Interviewer: How does a nanobody grip a surface where acidic side chains lie beside greasy and aromatic ones? That is the problem on this PepSY-like domain-containing protein from Bacteroidales.

The target is: MKQKFLHMLPIVALMMMAFSLQGCDRDEKTIDFSGLPQTAQQFILRFFPGTETAYSKWEKDDGRKEYEVLLSDGTELKFDSSGVWLSVDCVFSSLPAGIIPAAIADDMAVRYPDAQAYKIEKEPGGYEISIDRSLDLYYSADGKFIREQRDF

The starting nanobody is: QVQLVESGGGPVEAGGSLRLSCAASGRTLDDYVIAWFRQAPGKEREFLSVLQWKYGIYSIADSVKGRFTMSRDPAKITVYLQMNGLKPEDTAVYYCAASRRRSGSFLFLVDGYDDWGQGTQVTVSS

Predicted complex (target, then binder):
């Protein structure tokens, strides 16, 4: 397990390219897990138990922080300034149960039996969910299906 | 489309080591996973490992864990498969494959990949 961290080497060093954006009204900084908002920490511990943070940073654009987290299993997470999740992208696996709102998960099980969701993003007014059938699904905030779109 | 060219195959003695390369071109790879498969004579293609290009994180099949590792060089747009402790049963054509990111069991299956290299032969003598 721990050996995989050594093979996830500093492609992180490429993060230094964001280092010089001082003239663009943006700031960013690499942090460790303890630097994340407590709500984000609790989300990761609840849904990704046994994983470690490979990389975390915050990015500030016009005064609003967002947090980006890469987990040791390849999962990419974004959180708002309060630590509420904005997106979850599971590269090598499906989304853990409980992240997709229950009404949406129930509707997906009927519309797309046996499909596996690997990514969810919050959008204005709803959610975008990517499934392994090369489809992006769009749901409203109250859980109603809106449309599907092929993911090219 | 991603073009993939494998190299580094050849004969090697049992117990030896070999590093395969897969050079990629044609597209930005930020959304891609790159995988290694192999096909021994008379067998189906077998999944070996998959790497998420953006961050270089990889997963590797239990059957070769501890002997094979995967890595990448962003400057050369190349992935590598380092193979140590080679055995005659590792004799196969080794393929790299690429796909836009997909989740779950599809990453471990031939059908999960859209772009393939032509393969490089590895022959392990006893």
């Amino acid at each position: 397990m721990k050996q995989k961290f050594l093979h996830m080497l500093p492609i992180v060093a490429l993060m230094m390219m964001a280092f010089s954006l001082q003239g663009c009204d943006r700031d960013e900084k690499t942090i460790d897990f303890s630097g994340l908002p407590q709500t984000a920490q609790q989300f990761i511990l609840r849904f990704f138990p046994g994983t470690e943070t490979a990389y975390s940073k915050w990015e500030k654009d016009d005064g609003r922080k967002e947090y980006e987290v890469l987990l040791s299993d390849g999962t990419e997470l974004k959180f708002d300034s309060s630590g509420v999740w904005l997106s979850v992208d599971c590269v090598f696996s499906s989304l853990p149960a409980g992240i997709i709102p229950a009404a949406i998960a129930d509707d997906m099980a009927v519309r797309y039996p046996d499909a596996q969701a690997y990514k969810i993003e919050k959008e204005p007014g709803g959610y975008e969910i990517s499934i392994d059938r090369s489809l992006d699904l769009y749901y409203s905030a109250d859980g109603k299906f809106i449309r599907e779109q092929r993911d090219f | 489309q991603v073009q993939l060219v494998e190299s580094g195959g050849g004969p090697v003695e049992a117990g030896g080591s070999l590093r395969l390369s897969c050079a990629a071109s044609g597209r930005t790879l930020d959304d891609y996973v790159i995988a290694w498969f192999r096909q021994a004579p008379g067998k189906e293609r077998e999944f070996l490992s998959v790497l998420q290009w953006k961050y270089g994180i990889y997963s590797i099949a239990d059957s070769v864990k501890g002997r094979f590792t995967m890595s990448r060089d962003p400057a050369k747009i190349t992935v590598y498969l380092q193979m140590n402790g080679l055995k005659p049963e590792d004799t196969a054509v080794y393929y790299c494959a690429a796909s836009r990111r997909r989740s779950g069991s599809f990453l471990f299956l031939v059908d999960g990949y859209d772009d393939w290299g032509q393969g490089t032969q590895v022959t392990v003598s006893s």

Designer: Numbering is sequential along each chain, not by an antibody scheme. However plausible, the structures and binding effects here are computed, not measured.

Interviewer: In the binder, CDR2's Lys54 grazes target Glu76, and CDR3's Ser105 grazes target Gln116. Assess whether p.Lys54Gly/p.Ser105Ala damages binding.

Designer: It does; predicted binding suffers. No reliable pose emerges, so contacts cannot explain why. The start remains the working design.

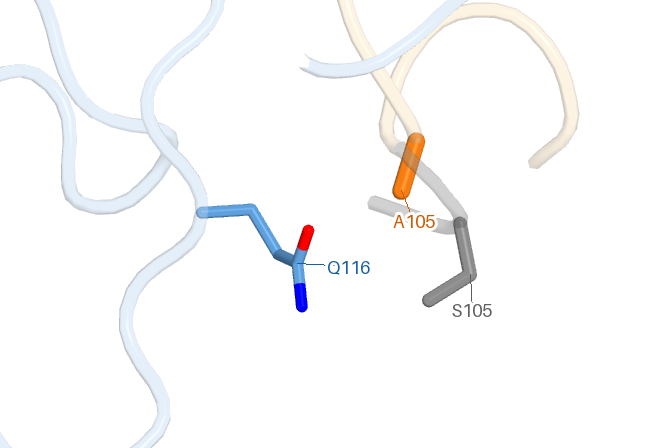
p.Ser105Ala near target Gln116, with old side chains gray, new ones orange and target residues blue. Each close-up shows one of several predicted models, with close polar atoms joined by dashes; the text goes by what most predictions agree on, which may be fewer bonds.

Interviewer: CDR2's Gln52 hydrogen-bonds to target Glu76 and touches Val91; CDR3's Phe106 brushes target Asp132. Should I expect p.Gln52Met/p.Phe106Tyr to boost binding?

Designer: Yes, a boost is predicted, and this becomes the working design. In a shifted pose, Met52 lies against target Gly74, Val91 and Phe92, while Tyr106 stays peripheral. Methionine plausibly suits that nonpolar patch, though neither replacement is isolated.

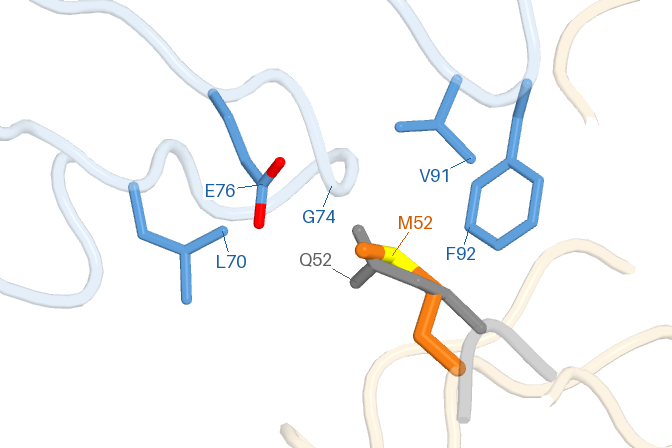
p.Gln52Met with target Gly74, Glu76, Val91 and Phe92.

Interviewer: CDR3's Leu107 rests on target Val91 and Phe92. Is my colleague right that p.Leu107Phe binds more poorly?

Designer: Yes, according to the prediction. The pose moves and Phe107 finds no lasting contact, perhaps because a rigid ring cannot fit where leucine does.

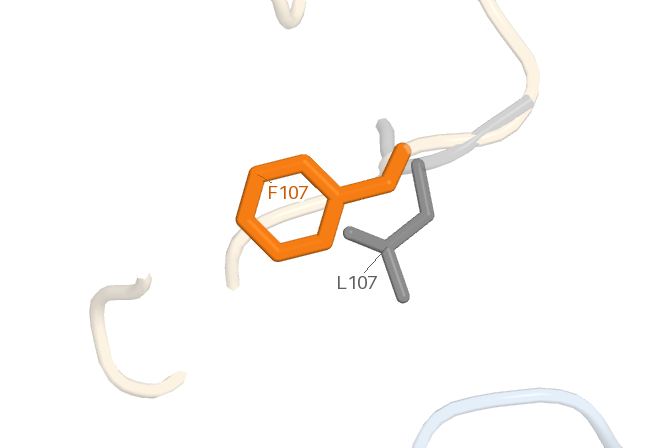
p.Leu107Phe, with the old binder overlaid on the new pose and no target residue close enough to draw.

Interviewer: CDR3's Arg101 forms salt bridges with target Glu76 and Asp89. Can p.Arg101Gly be regarded as beneficial?

Designer: No, it is predicted to be inconsequential, and Arg101 stays. Both bridges vanish, while binder Met52 reaches target Glu76 in an altered pose. The bridges may barely repay the cost of shedding water.

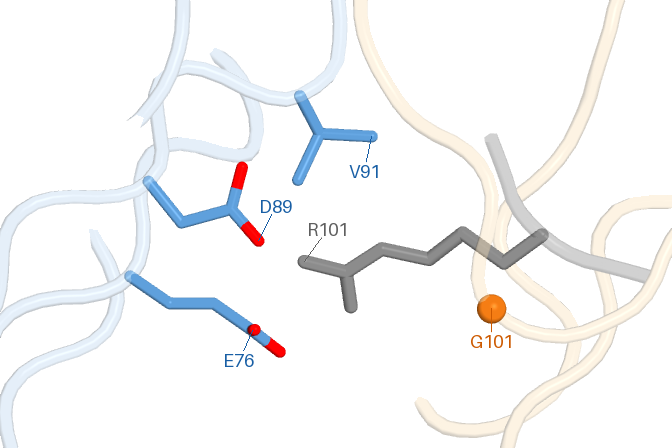
p.Arg101Gly with target Glu76, Asp89 and Val91.

Interviewer: Binder Tyr106 skims target Asp132 and Ser134. Assess whether p.Tyr106Arg damages binding.

Designer: It doesn't; predicted binding improves, giving a new working design. Arg106 only brushes target Ser134 and Asp151, so longer-range attraction to this acidic edge may be responsible. Binder Tyr55 also switches its hydrogen bond from target Glu76 to the target's own Tyr55.

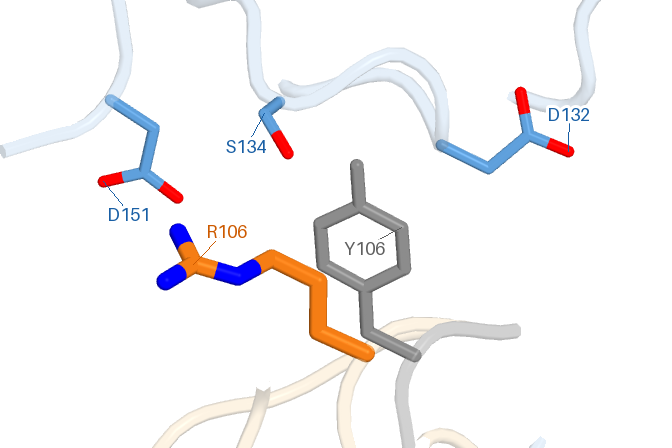
p.Tyr106Arg with target Asp132, Ser134 and Asp151.

Interviewer: That CDR2 tyrosine also leans on target Leu70, and CDR3's Phe108 on target Phe92. Should I expect a boost from p.Tyr55Gln/p.Phe108Leu?

Designer: No, expect a steep decline. Gln55 keeps target Leu70 and hydrogen-bonds to Glu76, but Leu108 loses its hold. Either missing ring could be the cause.

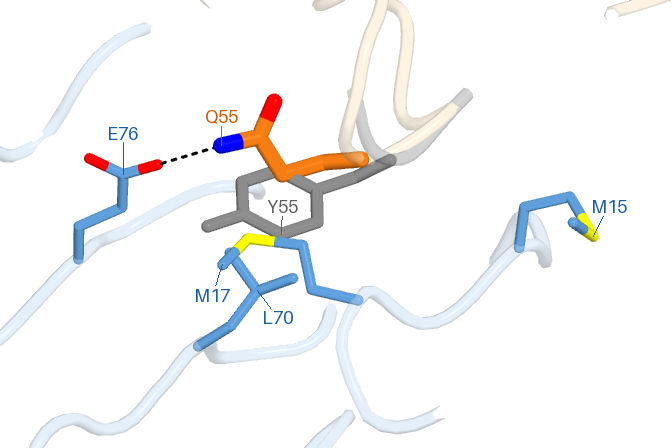
p.Tyr55Gln with target Leu70 and Glu76, the old binder overlaid on the new pose.

Interviewer: CDR3's Ser103 hydrogen-bonds to target Asp89 and nestles against Val91 and Tyr118. Does p.Ser103Arg bind more poorly, as my colleague thinks?

Designer: Yes, far more poorly in the model. Arg103 makes a backbone hydrogen bond with target Tyr118, but the binder shifts, breaking its Arg101 bridge to Asp89 and its Gly104 backbone bond to Val91. Arginine is probably too bulky here.

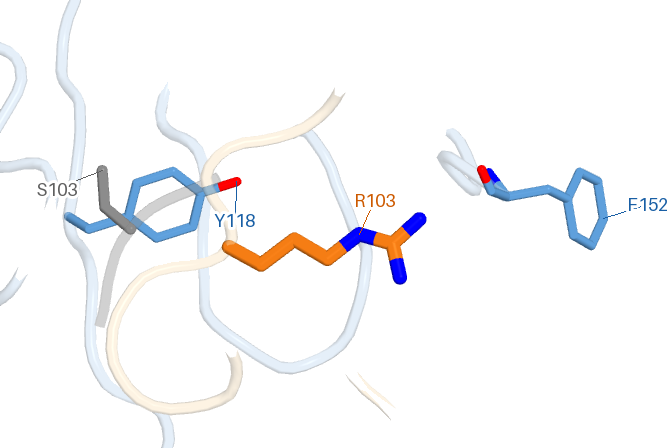
p.Ser103Arg with target Tyr118 and Phe152, the old binder overlaid on the new pose.

Interviewer: Take that serine again, with the binder tyrosine that touches target Tyr55 and Leu70. Can p.Tyr55Lys/p.Ser103Phe be considered beneficial?

Designer: No, it is predicted to be severely detrimental. No trustworthy pose forms; crowding at 103 and the lost ring at 55 are both suspects.

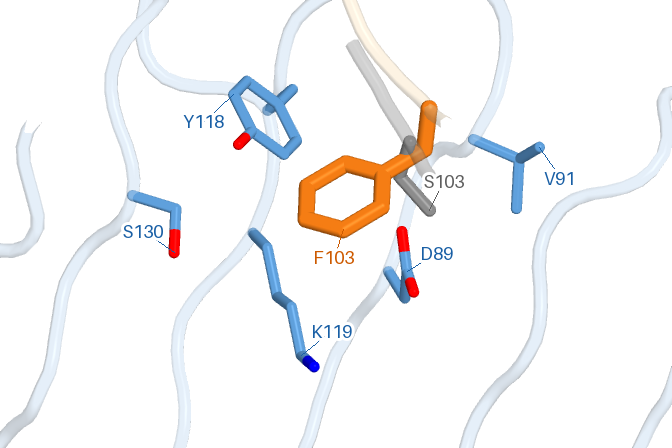
p.Ser103Phe with target Asp89, Val91 and Tyr118, the variant overlaid on the earlier pose.

Interviewer: Assess whether p.Ser103Met, at that same spot by target Asp89, Val91 and Tyr118, damages binding.

Designer: It does; predicted binding suffers badly. Met103 merely grazes target Tyr118, and binder Gly104 again loses its backbone bond as the pose moves. Even a flexible, uncharged chain seems too large.

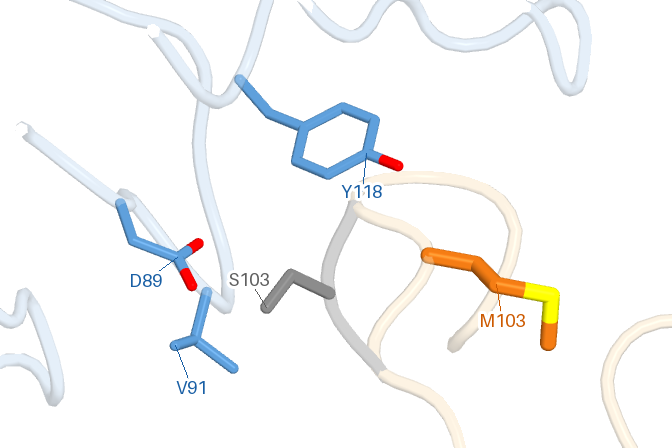
p.Ser103Met with target Asp89, Val91 and Tyr118.

Interviewer: CDR2's Ser59 sits against target Phe92. Should I expect p.Ser59Ile to help?

Designer: No, expect a large decline. Ile59 still touches that ring, but the binder moves, its Phe108 leaving Phe92 and its Arg101 leaving Asp89. The branched side chain may displace better contacts.

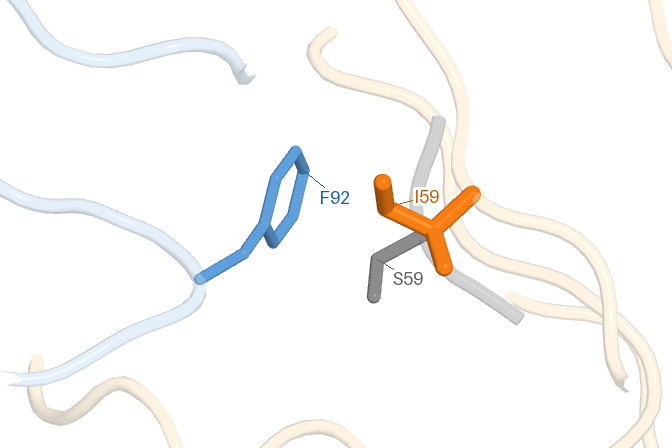
p.Ser59Ile with target Phe92.

Interviewer: CDR3's Gly104 hydrogen-bonds to target Val91, backbone to backbone. My colleague thinks p.Gly104Ile weakens binding. Is that true?

Designer: Yes, the predicted loss is large. Ile104 meets target Ser93, Ser94 and Tyr118 in a shifted pose, but the backbone bond goes, as does binder Ser103's bond to Asp89. Glycine probably allows the close approach.

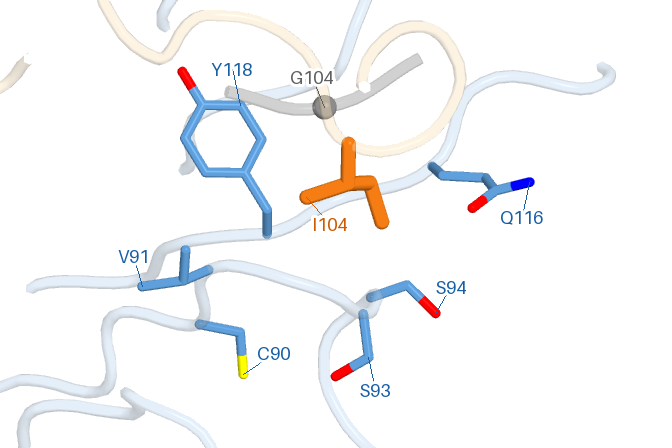
p.Gly104Ile with target Val91, Ser93, Ser94 and Tyr118.

Interviewer: CDR1's Val33 has no stable target contact; binder Met52 covers target Val91 and Phe92. Is p.Val33Asn/p.Met52Ile beneficial?

Designer: No, it is inconsequential in the model and isn't kept. Asn33 stays clear and Ile52 retains target Phe92, although binder Arg101 loses Asp89. Another hydrophobic residue apparently serves at 52.

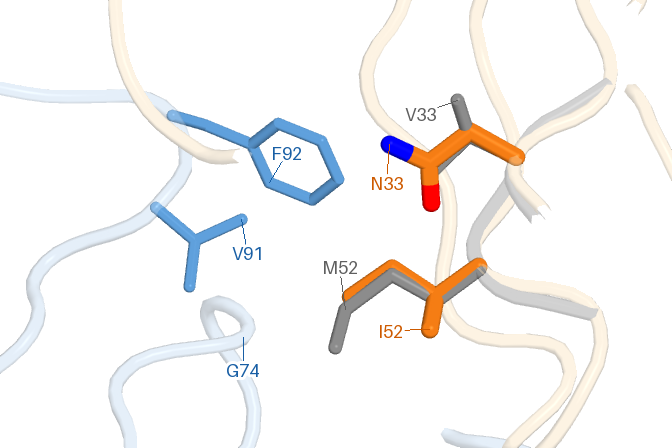
p.Met52Ile/p.Val33Asn with target Gly74, Val91 and Phe92, the old binder overlaid on the new pose.

Interviewer: Binder Arg106 lightly touches target Ser134 and Asp151. Assess whether p.Arg106Lys damages binding.

Designer: It doesn't; predicted binding is stable, and arginine stays. Despite a pose shift, lysine brushes the same target residues plus Phe152, suggesting that charge matters more than shape.

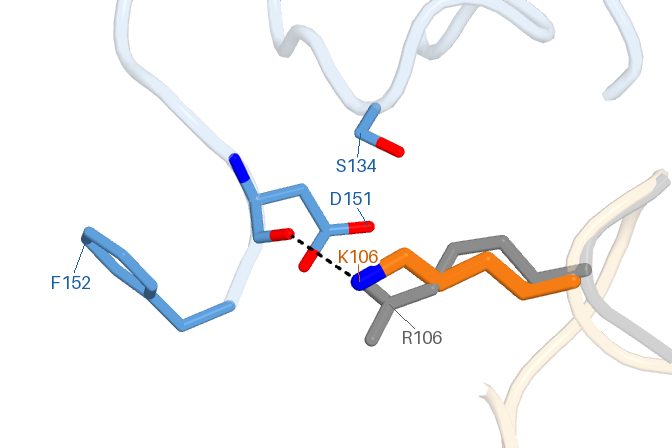
p.Arg106Lys with target Ser134, Asp151 and Phe152.

Interviewer: Binder Arg101 bridges target Glu76 and Asp89, while binder Phe108 meets target Phe92. Should I expect p.Arg101Tyr/p.Phe108Val to boost binding?

Designer: No, expect a sharp decline. The pose changes, with Tyr101 on target Val91 and Val108 disengaged. Since glycine is tolerated at 101, I suspect the lost ring at 108, though tyrosine's bulk could contribute.

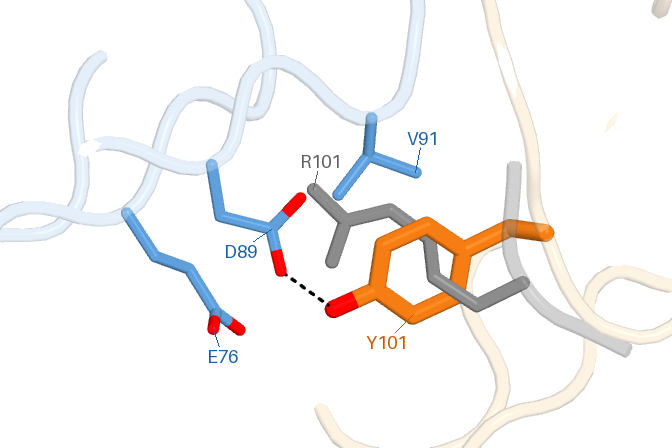
p.Arg101Tyr with target Glu76, Asp89 and Val91, the old binder overlaid on the new pose.

Interviewer: Binder Arg101 and Ser103 both engage target Asp89. Is my colleague right that p.Arg101Ile/p.Ser103Gly binds more poorly?

Designer: No, predicted binding is comparable, so the working design stands. In a shifted pose, Ile101 rests on target Val91, and Gly103 skims Val91 and Tyr118. Smallness at 103 seems to matter more than the hydrogen bond.

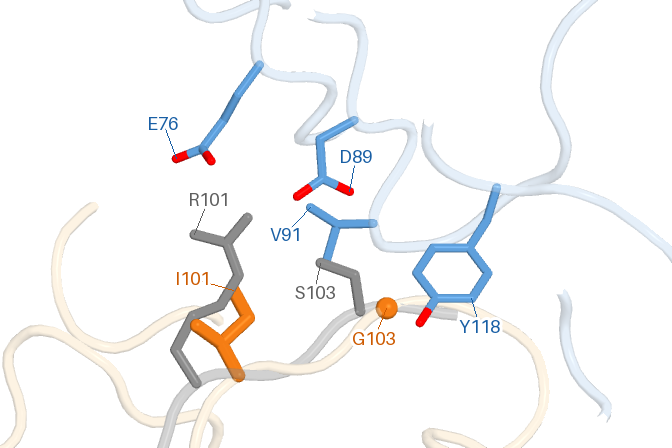
p.Arg101Ile/p.Ser103Gly with target Glu76, Asp89, Val91 and Tyr118.

Interviewer: Binder Ser59 and Phe108 both touch target Phe92. Can p.Ser59Tyr/p.Phe108Tyr be regarded as beneficial?

Designer: No, it is strongly detrimental in the prediction. The binder repositions, Tyr59 touching target Phe92 and Tyr108 hydrogen-bonding to that residue's backbone. Bulk at 59 may again interfere, but the added hydroxyl at 108 could too.

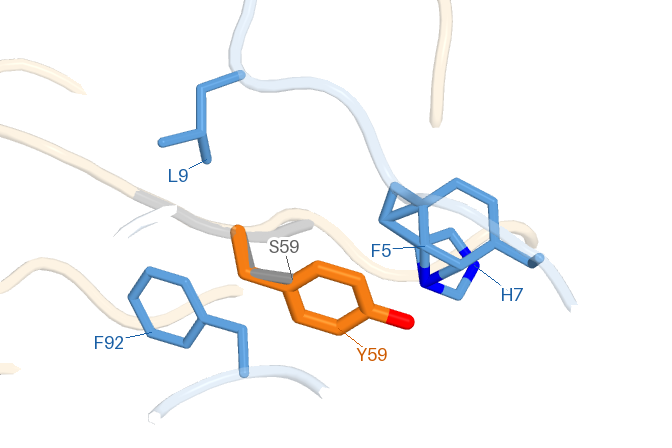
p.Ser59Tyr with target Phe92, Phe5, His7 and Leu9, the old binder overlaid on the new pose.

Interviewer: In CDR2, Met52 covers target Val91 and Phe92, and Ile57 covers target Leu70 and Gly74. Assess whether p.Met52Ser/p.Ile57Lys damages binding.

Designer: It does; predicted binding drops heavily. Ser52 hydrogen-bonds to target Glu76, and Lys57 keeps isoleucine's partners while bonding to target Ser72's backbone. But the pose moves and binder Ser103 loses its contacts. The polar gains apparently cannot replace hydrophobic fit.

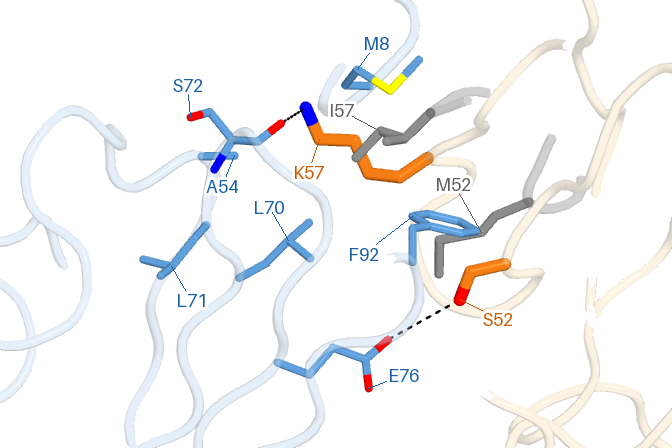
p.Met52Ser/p.Ile57Lys with target Leu70, Ser72, Glu76 and Phe92.

Interviewer: Return to binder Arg101, at target Glu76 and Asp89, and binder Phe108, at target Phe92. Should I expect a boost from p.Arg101Ala/p.Phe108Ile?

Designer: No, expect a large decline. The pose shifts, Ala101 barely reaches target Val91, and Ile108 makes no lasting contact. With glycine and isoleucine tolerated at 101, losing Phe108 is the likelier cause.

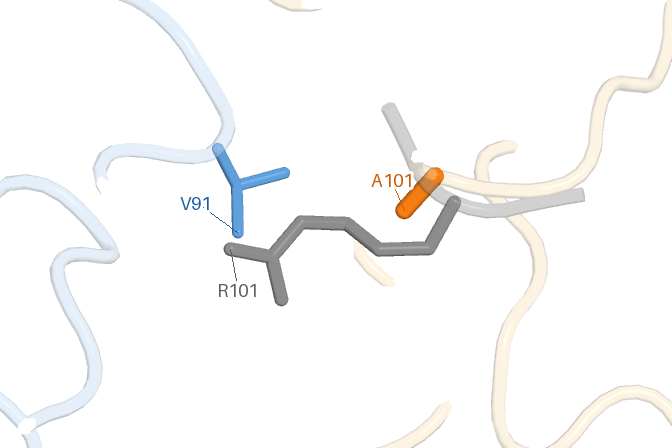
p.Arg101Ala with target Val91, the old binder overlaid on the new pose.

Interviewer: Which design is best overall?

Designer: The working design, carrying p.Gln52Met/p.Phe106Arg relative to the start. It is predicted to bind far better, with a confidently modelled interface.

Its sequence is: QVQLVESGGGPVEAGGSLRLSCAASGRTLDDYVIAWFRQAPGKEREFLSVLMWKYGIYSIADSVKGRFTMSRDPAKITVYLQMNGLKPEDTAVYYCAASRRRSGSRLFLVDGYDDWGQGTQVTVSS

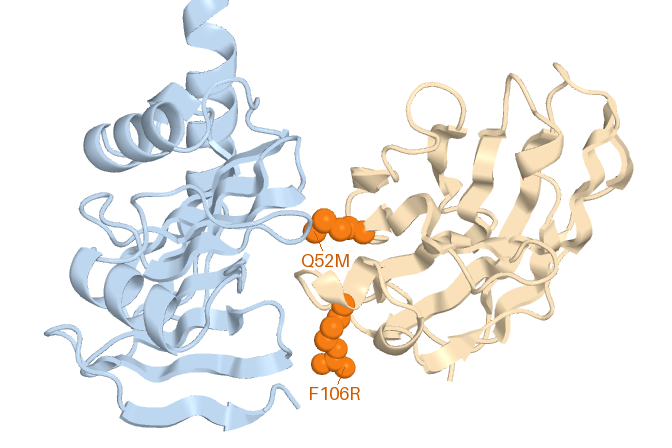
The final complex, target pale blue and binder pale orange, with the side chains changed from the start as orange spheres.

Interviewer: What does this target want from a binder?

Designer: The predictions favor hydrophobic cover around target Val91 and Phe92, from binder Val50, Met52, Leu107 and Phe108, with binder Tyr55 and Ile57 against target Leu70. The case for Tyr55, Ile57 and Phe108 rests on paired replacements only.

They also favor small binder residues at 59 and 103, glycine at 104 for the backbone bond to target Val91, and a positive charge at 106 near target Asp151. Binder Arg101's salt bridges appear dispensable. The changes to avoid are bulk at 59, 103 or 104, phenylalanine at 107, and probably any trade of hydrophobic contact for extra hydrogen bonds.